Side-Chain Swaps in a Minibinder Against a Bacterial Hydrogenase Expression/Formation Protein

Target sequence: MMANRKRKKALVLGIGNILLRDEGLGVRAIEYFEGHFSFGPDVVCLDGGTSGLGLLSYIEDYSHIIIVDAVAANGAPGKIFRIPGEEVQKWPALKPSTAHQIGLRDLLAIAKFQGLSPELMIIGVIPKDISVGLKLTPEIKKAVPLAAKAIGEELQKFGFKIEAKKKHA

Starting binder sequence: MKLSIEEYRKKFLEFMDEADEISKNAESKEELEEKLEKLAKKFMKLYREAKKDGYAEFADFYSNRYQKDYKKFERRLKR

This is the structural model for those sequences.
Amino acid sequence: MMANRKRKKALVLGIGNILLRDEGLGVRAIEYFEGHFSFGPDVVCLDGGTSGLGLLSYIEDYSHIIIVDAVAANGAPGKIFRIPGEEVQKWPALKPSTAHQIGLRDLLAIAKFQGLSPELMIIGVIPKDISVGLKLTPEIKKAVPLAAKAIGEELQKFGFKIEAKKKHA
Amino acid sequence: MKLSIEEYRKKFLEFMDEADEISKNAESKEELEEKLEKLAKKFMKLYREAKKDGYAEFADFYSNRYQKDYKKFERRLKR
Repeated sequence: MMANRKRKKALVLGIGNILLRDEGLGVRAIEYFEGHFSFGPDVVCLDGGTSGLGLLSYIEDYSHIIIVDAVAANGAPGKIFRIPGEEVQKWPALKPSTAHQIGLRDLLAIAKFQGLSPELMIIGVIPKDISVGLKLTPEIKKAVPLAAKAIGEELQKFGFKIEAKKKHA
Repeated sequence: MKLSIEEYRKKFLEFMDEADEISKNAESKEELEEKLEKLAKKFMKLYREAKKDGYAEFADFYSNRYQKDYKKFERRLKR
């Protein structure tokens, strides 16, 4: 019964490969979030790249985690899903179209078997184009600010203080 | 014939060096983006070859390094 013993601390983890166009959207969303929102030192944003199981050590230090990632699901490119961690294994629309999605399920299963039980939310966005390239498609470029707003909303639901930045603040 | 891990390491480091030279010598944001995108296409080809050869964690290490370097260059061009 060691869960939640640590101080309340949130990790916002962006997953993906920015060299594969829309597959980097998780990384771009946390960059947008950092640039447009203010938060205390109890919220940490991290570019997780495509490290897979190497991310487990980050999970150990946080009571609350938001993961932002491209997901293969039914719907139009740019559609945003909010998936509580307890629903990941029940998520019927997850398609194995991106390599790192399989790693996320495994990562969460291993964390659970190690007794780690952070409050977890996954913000998933349907990509349009994951070919090699440095630019997001227009659809995903528009979705990135919306995903960043979702990050802020979910952190607020967890009880963290999040405010939109003011240009002269 | 598949390359050894040491042969892959040498090739990945050459891509890192080339990215550094591009960032030193590019005279505009547009030139930098164009040259780094061309390099990224070659890099991703090597990355995929390394993954097929069973070196997935090794390839991911260099992919993540390349991405960090690109983001650093990208920030320098932001005005």

The site on this hydrogenase expression/formation protein included hydrophobic loop residues (Ile18, Leu19, Leu20, Val132, Leu134), polar loop residues (Asn17, Thr50, Ser51, Lys135) and a charged patch (Arg28, Glu31, Asp47). The 79-residue binder met it with helices 2 and 3. All structures and binding effects were computed, not measured. Every swap was made in the binder, starting from the running best.

1. Ala40Val altered a helix 2 residue that only grazed target Leu19, Val132 and Leu134. The prediction was that it strengthened binding, and it became the running best. Valine packed against Leu19 and Leu134, its extra methyl groups probably filling space that alanine left open. Binder Glu33 also came to rest on target Lys135.

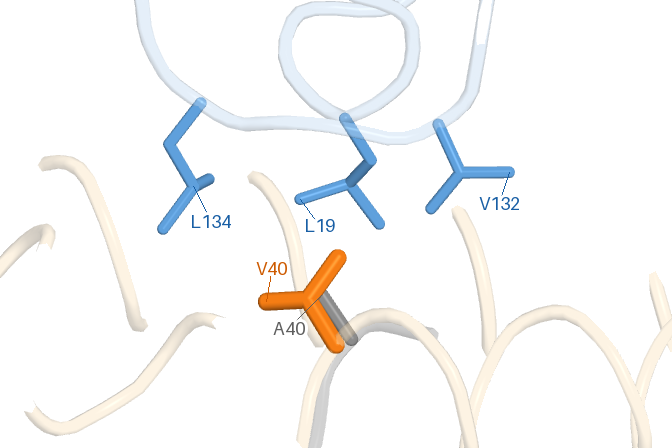
Ala40Val beside target Leu19, Val132 and Leu134, with the old side chain gray, the new one orange and target residues blue. Only one of the repeated predictions is pictured each time, with dashes for its possible hydrogen bonds; the text counts only contacts that most of the models share.

2. Asn64Glu+Tyr66His changed helix 3, where the asparagine brushed target Gly49, Thr50 and Ser51 and the tyrosine lay against Leu19. As far as predicted binding went, the pair was detrimental and was dropped. Glutamate hydrogen-bonded to Thr50, and histidine still met Leu19. A less hydrophobic ring or a partly buried charge may have outweighed the added bonding.

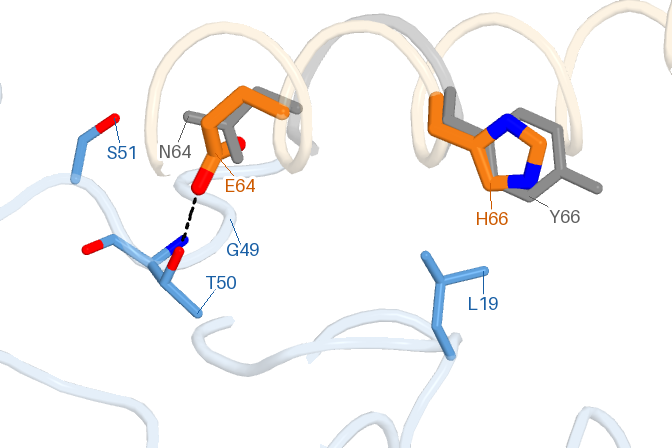
Asn64Glu+Tyr66His with target Leu19, Gly49, Thr50 and Ser51.

3. Ala56Val+Tyr66Asn+Tyr70Trp+Lys71Tyr lay in helix 3. Ala56 had no lasting contact, Tyr66 touched target Leu19, and Tyr70 touched Ile18 and Leu134. Lys71 packed against target Ile18, Val27 and Glu31 and formed salt bridges with Glu31 and Asp47. In terms of predicted binding, the candidate was a large step backward from the running best. It could not be placed reliably on the target. Removing the lysine's charge was one plausible cause among several.

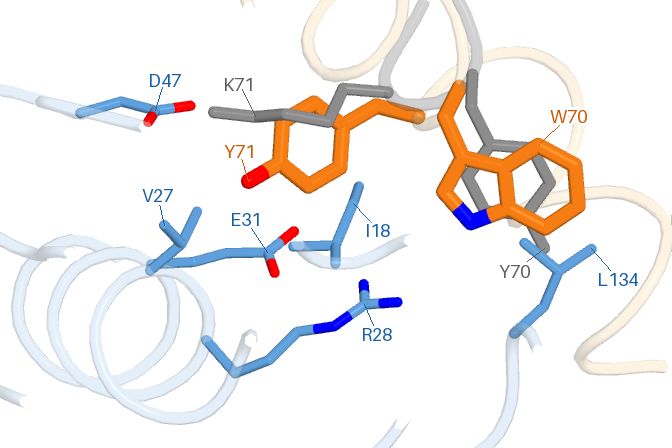
Lys71Tyr and Tyr70Trp with target Ile18, Glu31, Asp47 and Leu134.

4. Leu36Phe+Asp60Glu+Lys71Gly+Glu74Ala replaced light contacts with target Leu134 (from Leu36) and Gln101 (from Asp60), along with the salt bridges of Lys71 and that of Glu74 to target Arg28. Owing to these swaps, the modelled complex weakened greatly. No dependable binding arrangement emerged. The charged patch had lost its partners, and glycine tends to destabilize helices, though neither effect was isolated.

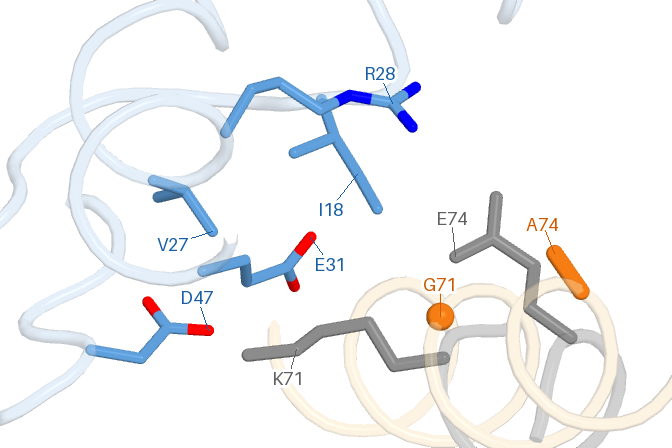
Lys71Gly and Glu74Ala with target Arg28, Glu31 and Asp47.

5. Leu36Met+Ala56Ser+Gln67Arg+Tyr70Trp included Gln67 of helix 3, which packed along target Asn17, Ile18 and Leu19 and hydrogen-bonded to Asn17 and the Ile18 backbone. Tyr70 spanned target Ile18 and Leu134, Leu36 grazed Leu134, and Ala56 stood clear. The swaps were expected to weaken binding severely. Arginine formed a salt bridge with Asp47 but lacked the glutamine's hydrogen bonds, while tryptophan lost Ile18. The added ion pair probably could not replace a close fit to the loop.

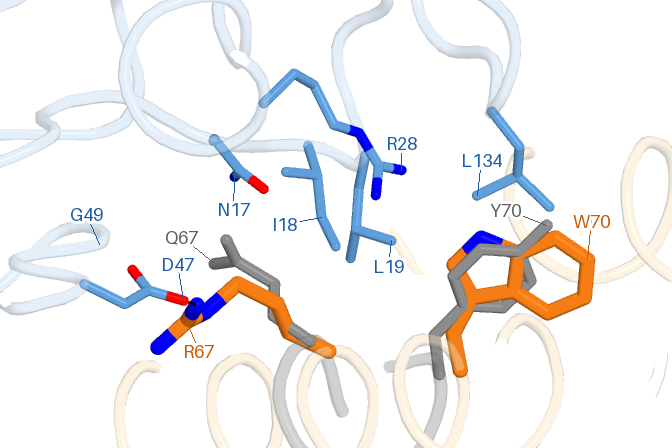
Gln67Arg and Tyr70Trp with target Asn17, Ile18, Asp47 and Leu134.

6. Leu36Phe, now alone, enlarged a helix 2 residue that just reached target Leu134. For binding the target, it was computed to be detrimental. The ring made no closer contact, and packing was lost between binder Glu33, Lys41 and Tyr70 and target Lys135, Val132 and Ile18, respectively. Its bulk may have shifted the helices.

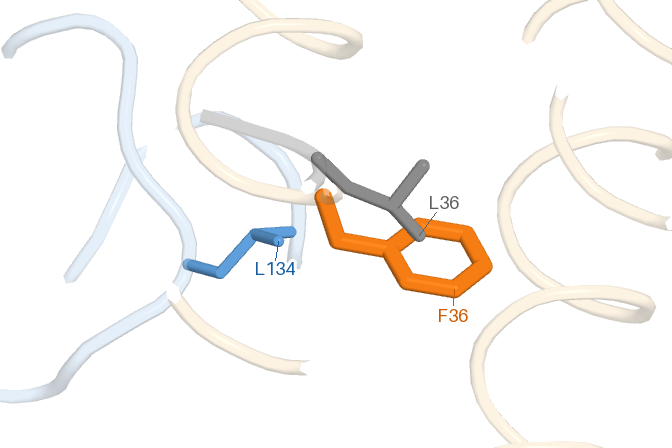
Leu36Phe beside target Leu134.

7. Tyr70Glu removed the ring lying against target Ile18 and Leu134. In predicted binding, it was neither a gain nor a loss, and the running best kept tyrosine. Glutamate touched the same residues, presumably through its methylene groups, suggesting that this position did not require an aromatic ring.

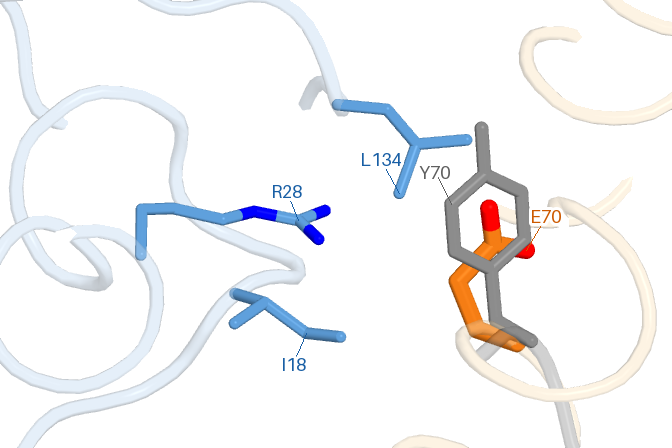
Tyr70Glu with target Ile18, Arg28 and Leu134.

8. Ser4Thr+Glu34Asp changed a loop residue and a helix 2 residue, neither in sustained contact with the target. With these swaps, the modelled complex strengthened, and the candidate became the running best. Threonine stayed off the interface, while aspartate formed a salt bridge with target Lys135. The shorter acid probably positioned its charge better, although it was not tested alone.

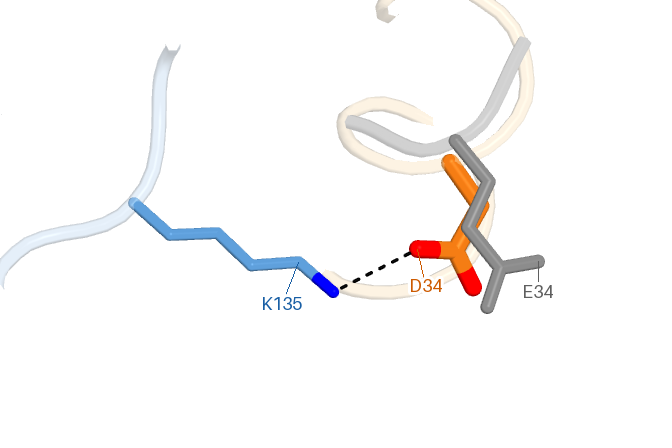
Glu34Asp beside target Lys135.

9. Tyr70His+Lys71Glu altered the tyrosine on target Ile18 and Leu134 and the lysine paired with target Glu31 and Asp47. The forecast was far weaker binding. Histidine kept the tyrosine's contacts, but glutamate put a negative charge beside those acids, and binder Gln67 lost its hold on target Asn17 and Leu19. Repulsion was the likeliest explanation.

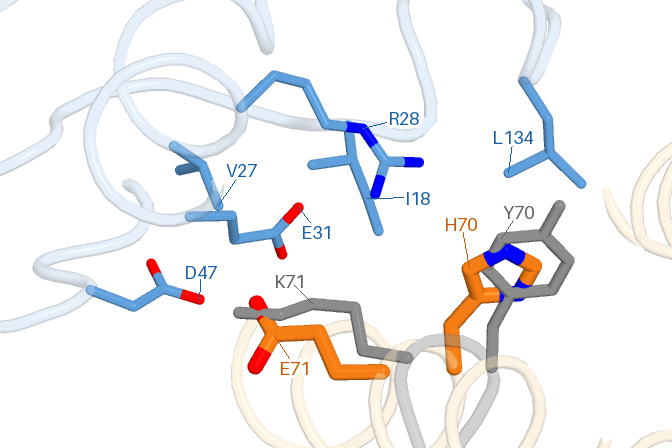
Lys71Glu and Tyr70His with target Ile18, Glu31, Asp47 and Leu134.

10. Glu33Gln+Asp34His replaced the helix 2 acids that met target Lys135, the first by packing and the second by a salt bridge. Where predicted binding was concerned, the pair was detrimental. Glutamine only skimmed Leu134 and Lys135, and histidine made no persistent contact, suggesting that the lysine favored negative charge nearby.

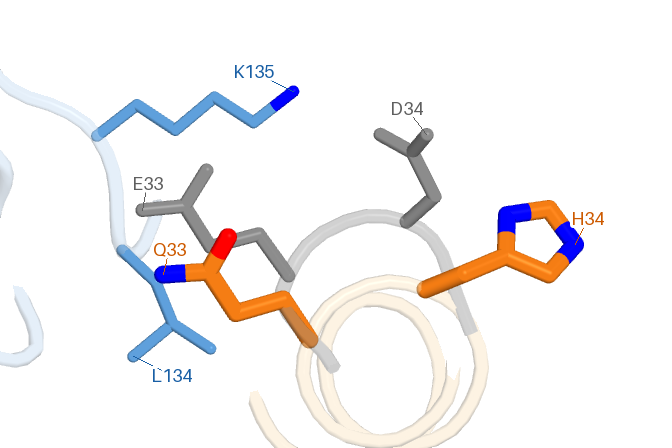
Glu33Gln+Asp34His with target Leu134 and Lys135.

11. Glu33Ser+Glu74Asn changed the glutamate resting on target Lys135 and the one that bridged to target Arg28 while lying near Glu31. In modelled binding, this fell far behind the running best. Serine still touched Lys135, but asparagine lost Arg28, and binder Lys71 lost its salt bridge to Glu31. These losses probably outweighed any relief of repulsion from Glu31.

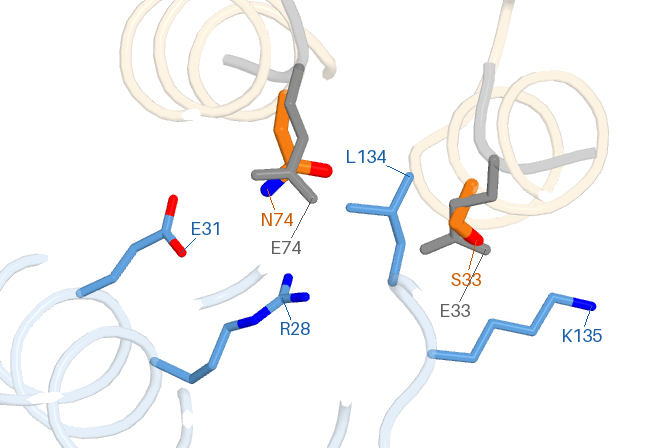
Glu33Ser+Glu74Asn with target Arg28, Glu31 and Lys135.

12. Lys41Ile+Arg48Met replaced a helix 2 lysine packed against target Val132 and an arginine that brushed Leu20 and Val132. Owing to the pair, the computed complex weakened. Isoleucine scarcely reached Val132, and methionine had no stable contact. Reach may have mattered more here than hydrophobicity.

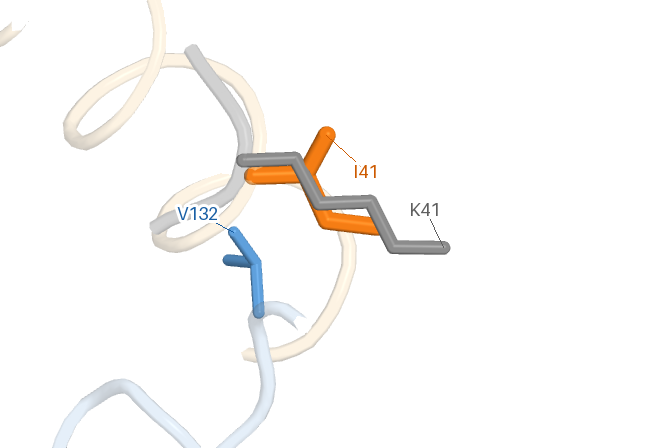
Lys41Ile beside target Val132.

13. Glu14Asp+Phe15Tyr+Glu33Asp+Leu36Asn changed two helix 1 residues outside the interface, the glutamate on target Lys135 and the leucine grazing target Leu134. The swaps were predicted to strengthen binding, and all entered the running best. Asp33 packed against Leu134 as well as Lys135, while Asn36 remained marginal and helix 1 stayed clear. The closer fit of a short acid may have helped, despite binder Lys29 approaching the like-charged target Arg28, but no single swap could be credited.

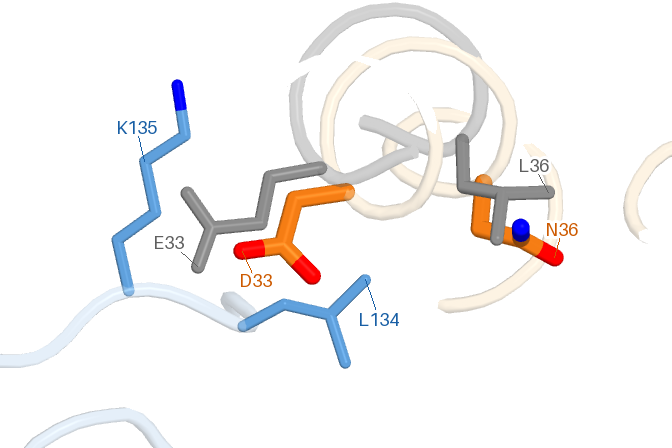
Glu33Asp and Leu36Asn with target Leu134 and Lys135.

14. Asp33Phe+Gln67Phe replaced the aspartate on target Leu134 and Lys135 and the glutamine hydrogen-bonded to target Asn17 and Ile18. For predicted binding, the pair was strongly detrimental. Phe33 kept the aspartate's packing, and Phe67 spread across target Asn17, Ile18, Val27, Asp47 and Gly49. However, the glutamine's hydrogen bonds vanished, as did the salt bridge from binder Asp34 to Lys135. Broader packing apparently did not compensate for unsatisfied polar groups.

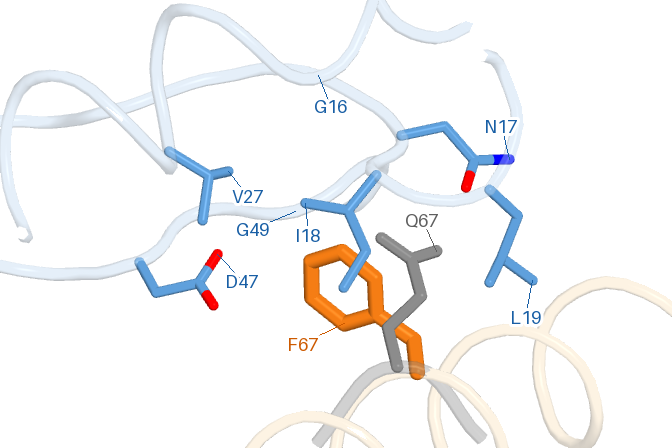
Gln67Phe with target Asn17, Ile18, Val27 and Asp47.

15. Asp60Asn+Ser63Asn changed helix 3 residues that lightly touched target Thr50 and Asn17, respectively. In terms of expected binding, the candidate was level with the running best and was not kept. Asn60 still only brushed Thr50, while Asn63 hydrogen-bonded to Asn17. That bond may merely have replaced one to water.

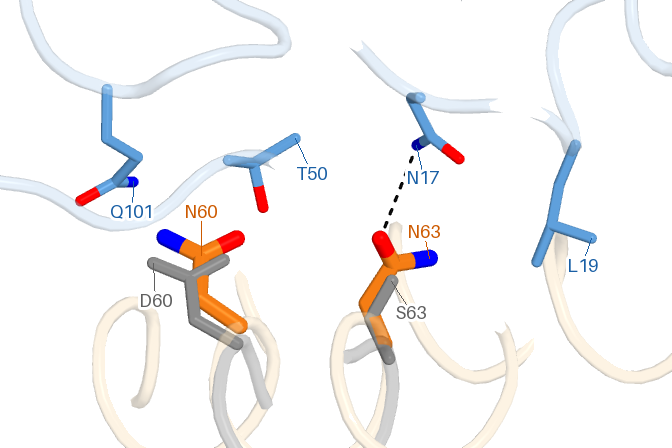
Ser63Asn and Asp60Asn with target Asn17, Leu19, Thr50 and Gln101.

The best design overall was candidate 13, carrying Ser4Thr+Glu14Asp+Phe15Tyr+Glu33Asp+Glu34Asp+Leu36Asn+Ala40Val. It was predicted to bind far better than the start, with a confidently modelled interface.

Final binder sequence: MKLTIEEYRKKFLDYMDEADEISKNAESKEELDDKNEKLVKKFMKLYREAKKDGYAEFADFYSNRYQKDYKKFERRLKR

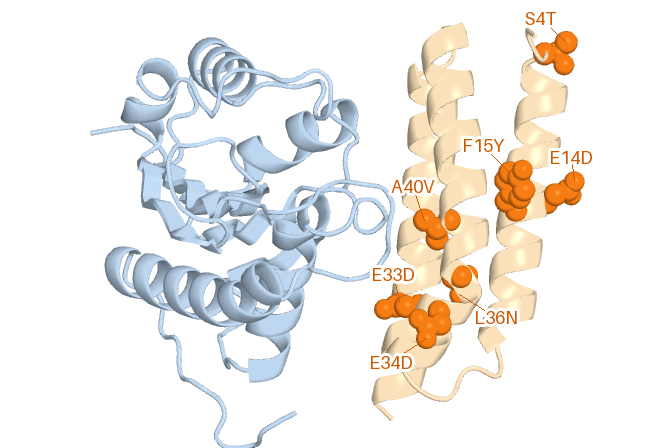
The final complex, with the target pale blue, the binder pale orange and side chains differing from the start as orange spheres.

The predictions favored a hydrophobic center, with binder Val40 against target Leu19 and Leu134, supported by Phe43, Met44 and Tyr66 on Leu19 and the long Lys41 on Val132. Around it they favored matched polar groups: binder Gln67 hydrogen-bonded to the target's Asn17–Ile18 loop, positive Lys71 facing Asp47 and Glu31, negative Glu74 facing Arg28, and short acids at 33 and 34 beside Lys135. These polar preferences were inferred from combined swaps. Binder position 70 tolerated either tyrosine or glutamate. The predictions argued against phenylalanine at 36, an acid at 71, removing the charges that met the target's, and trading the hydrogen bonds of Gln67 for bulk.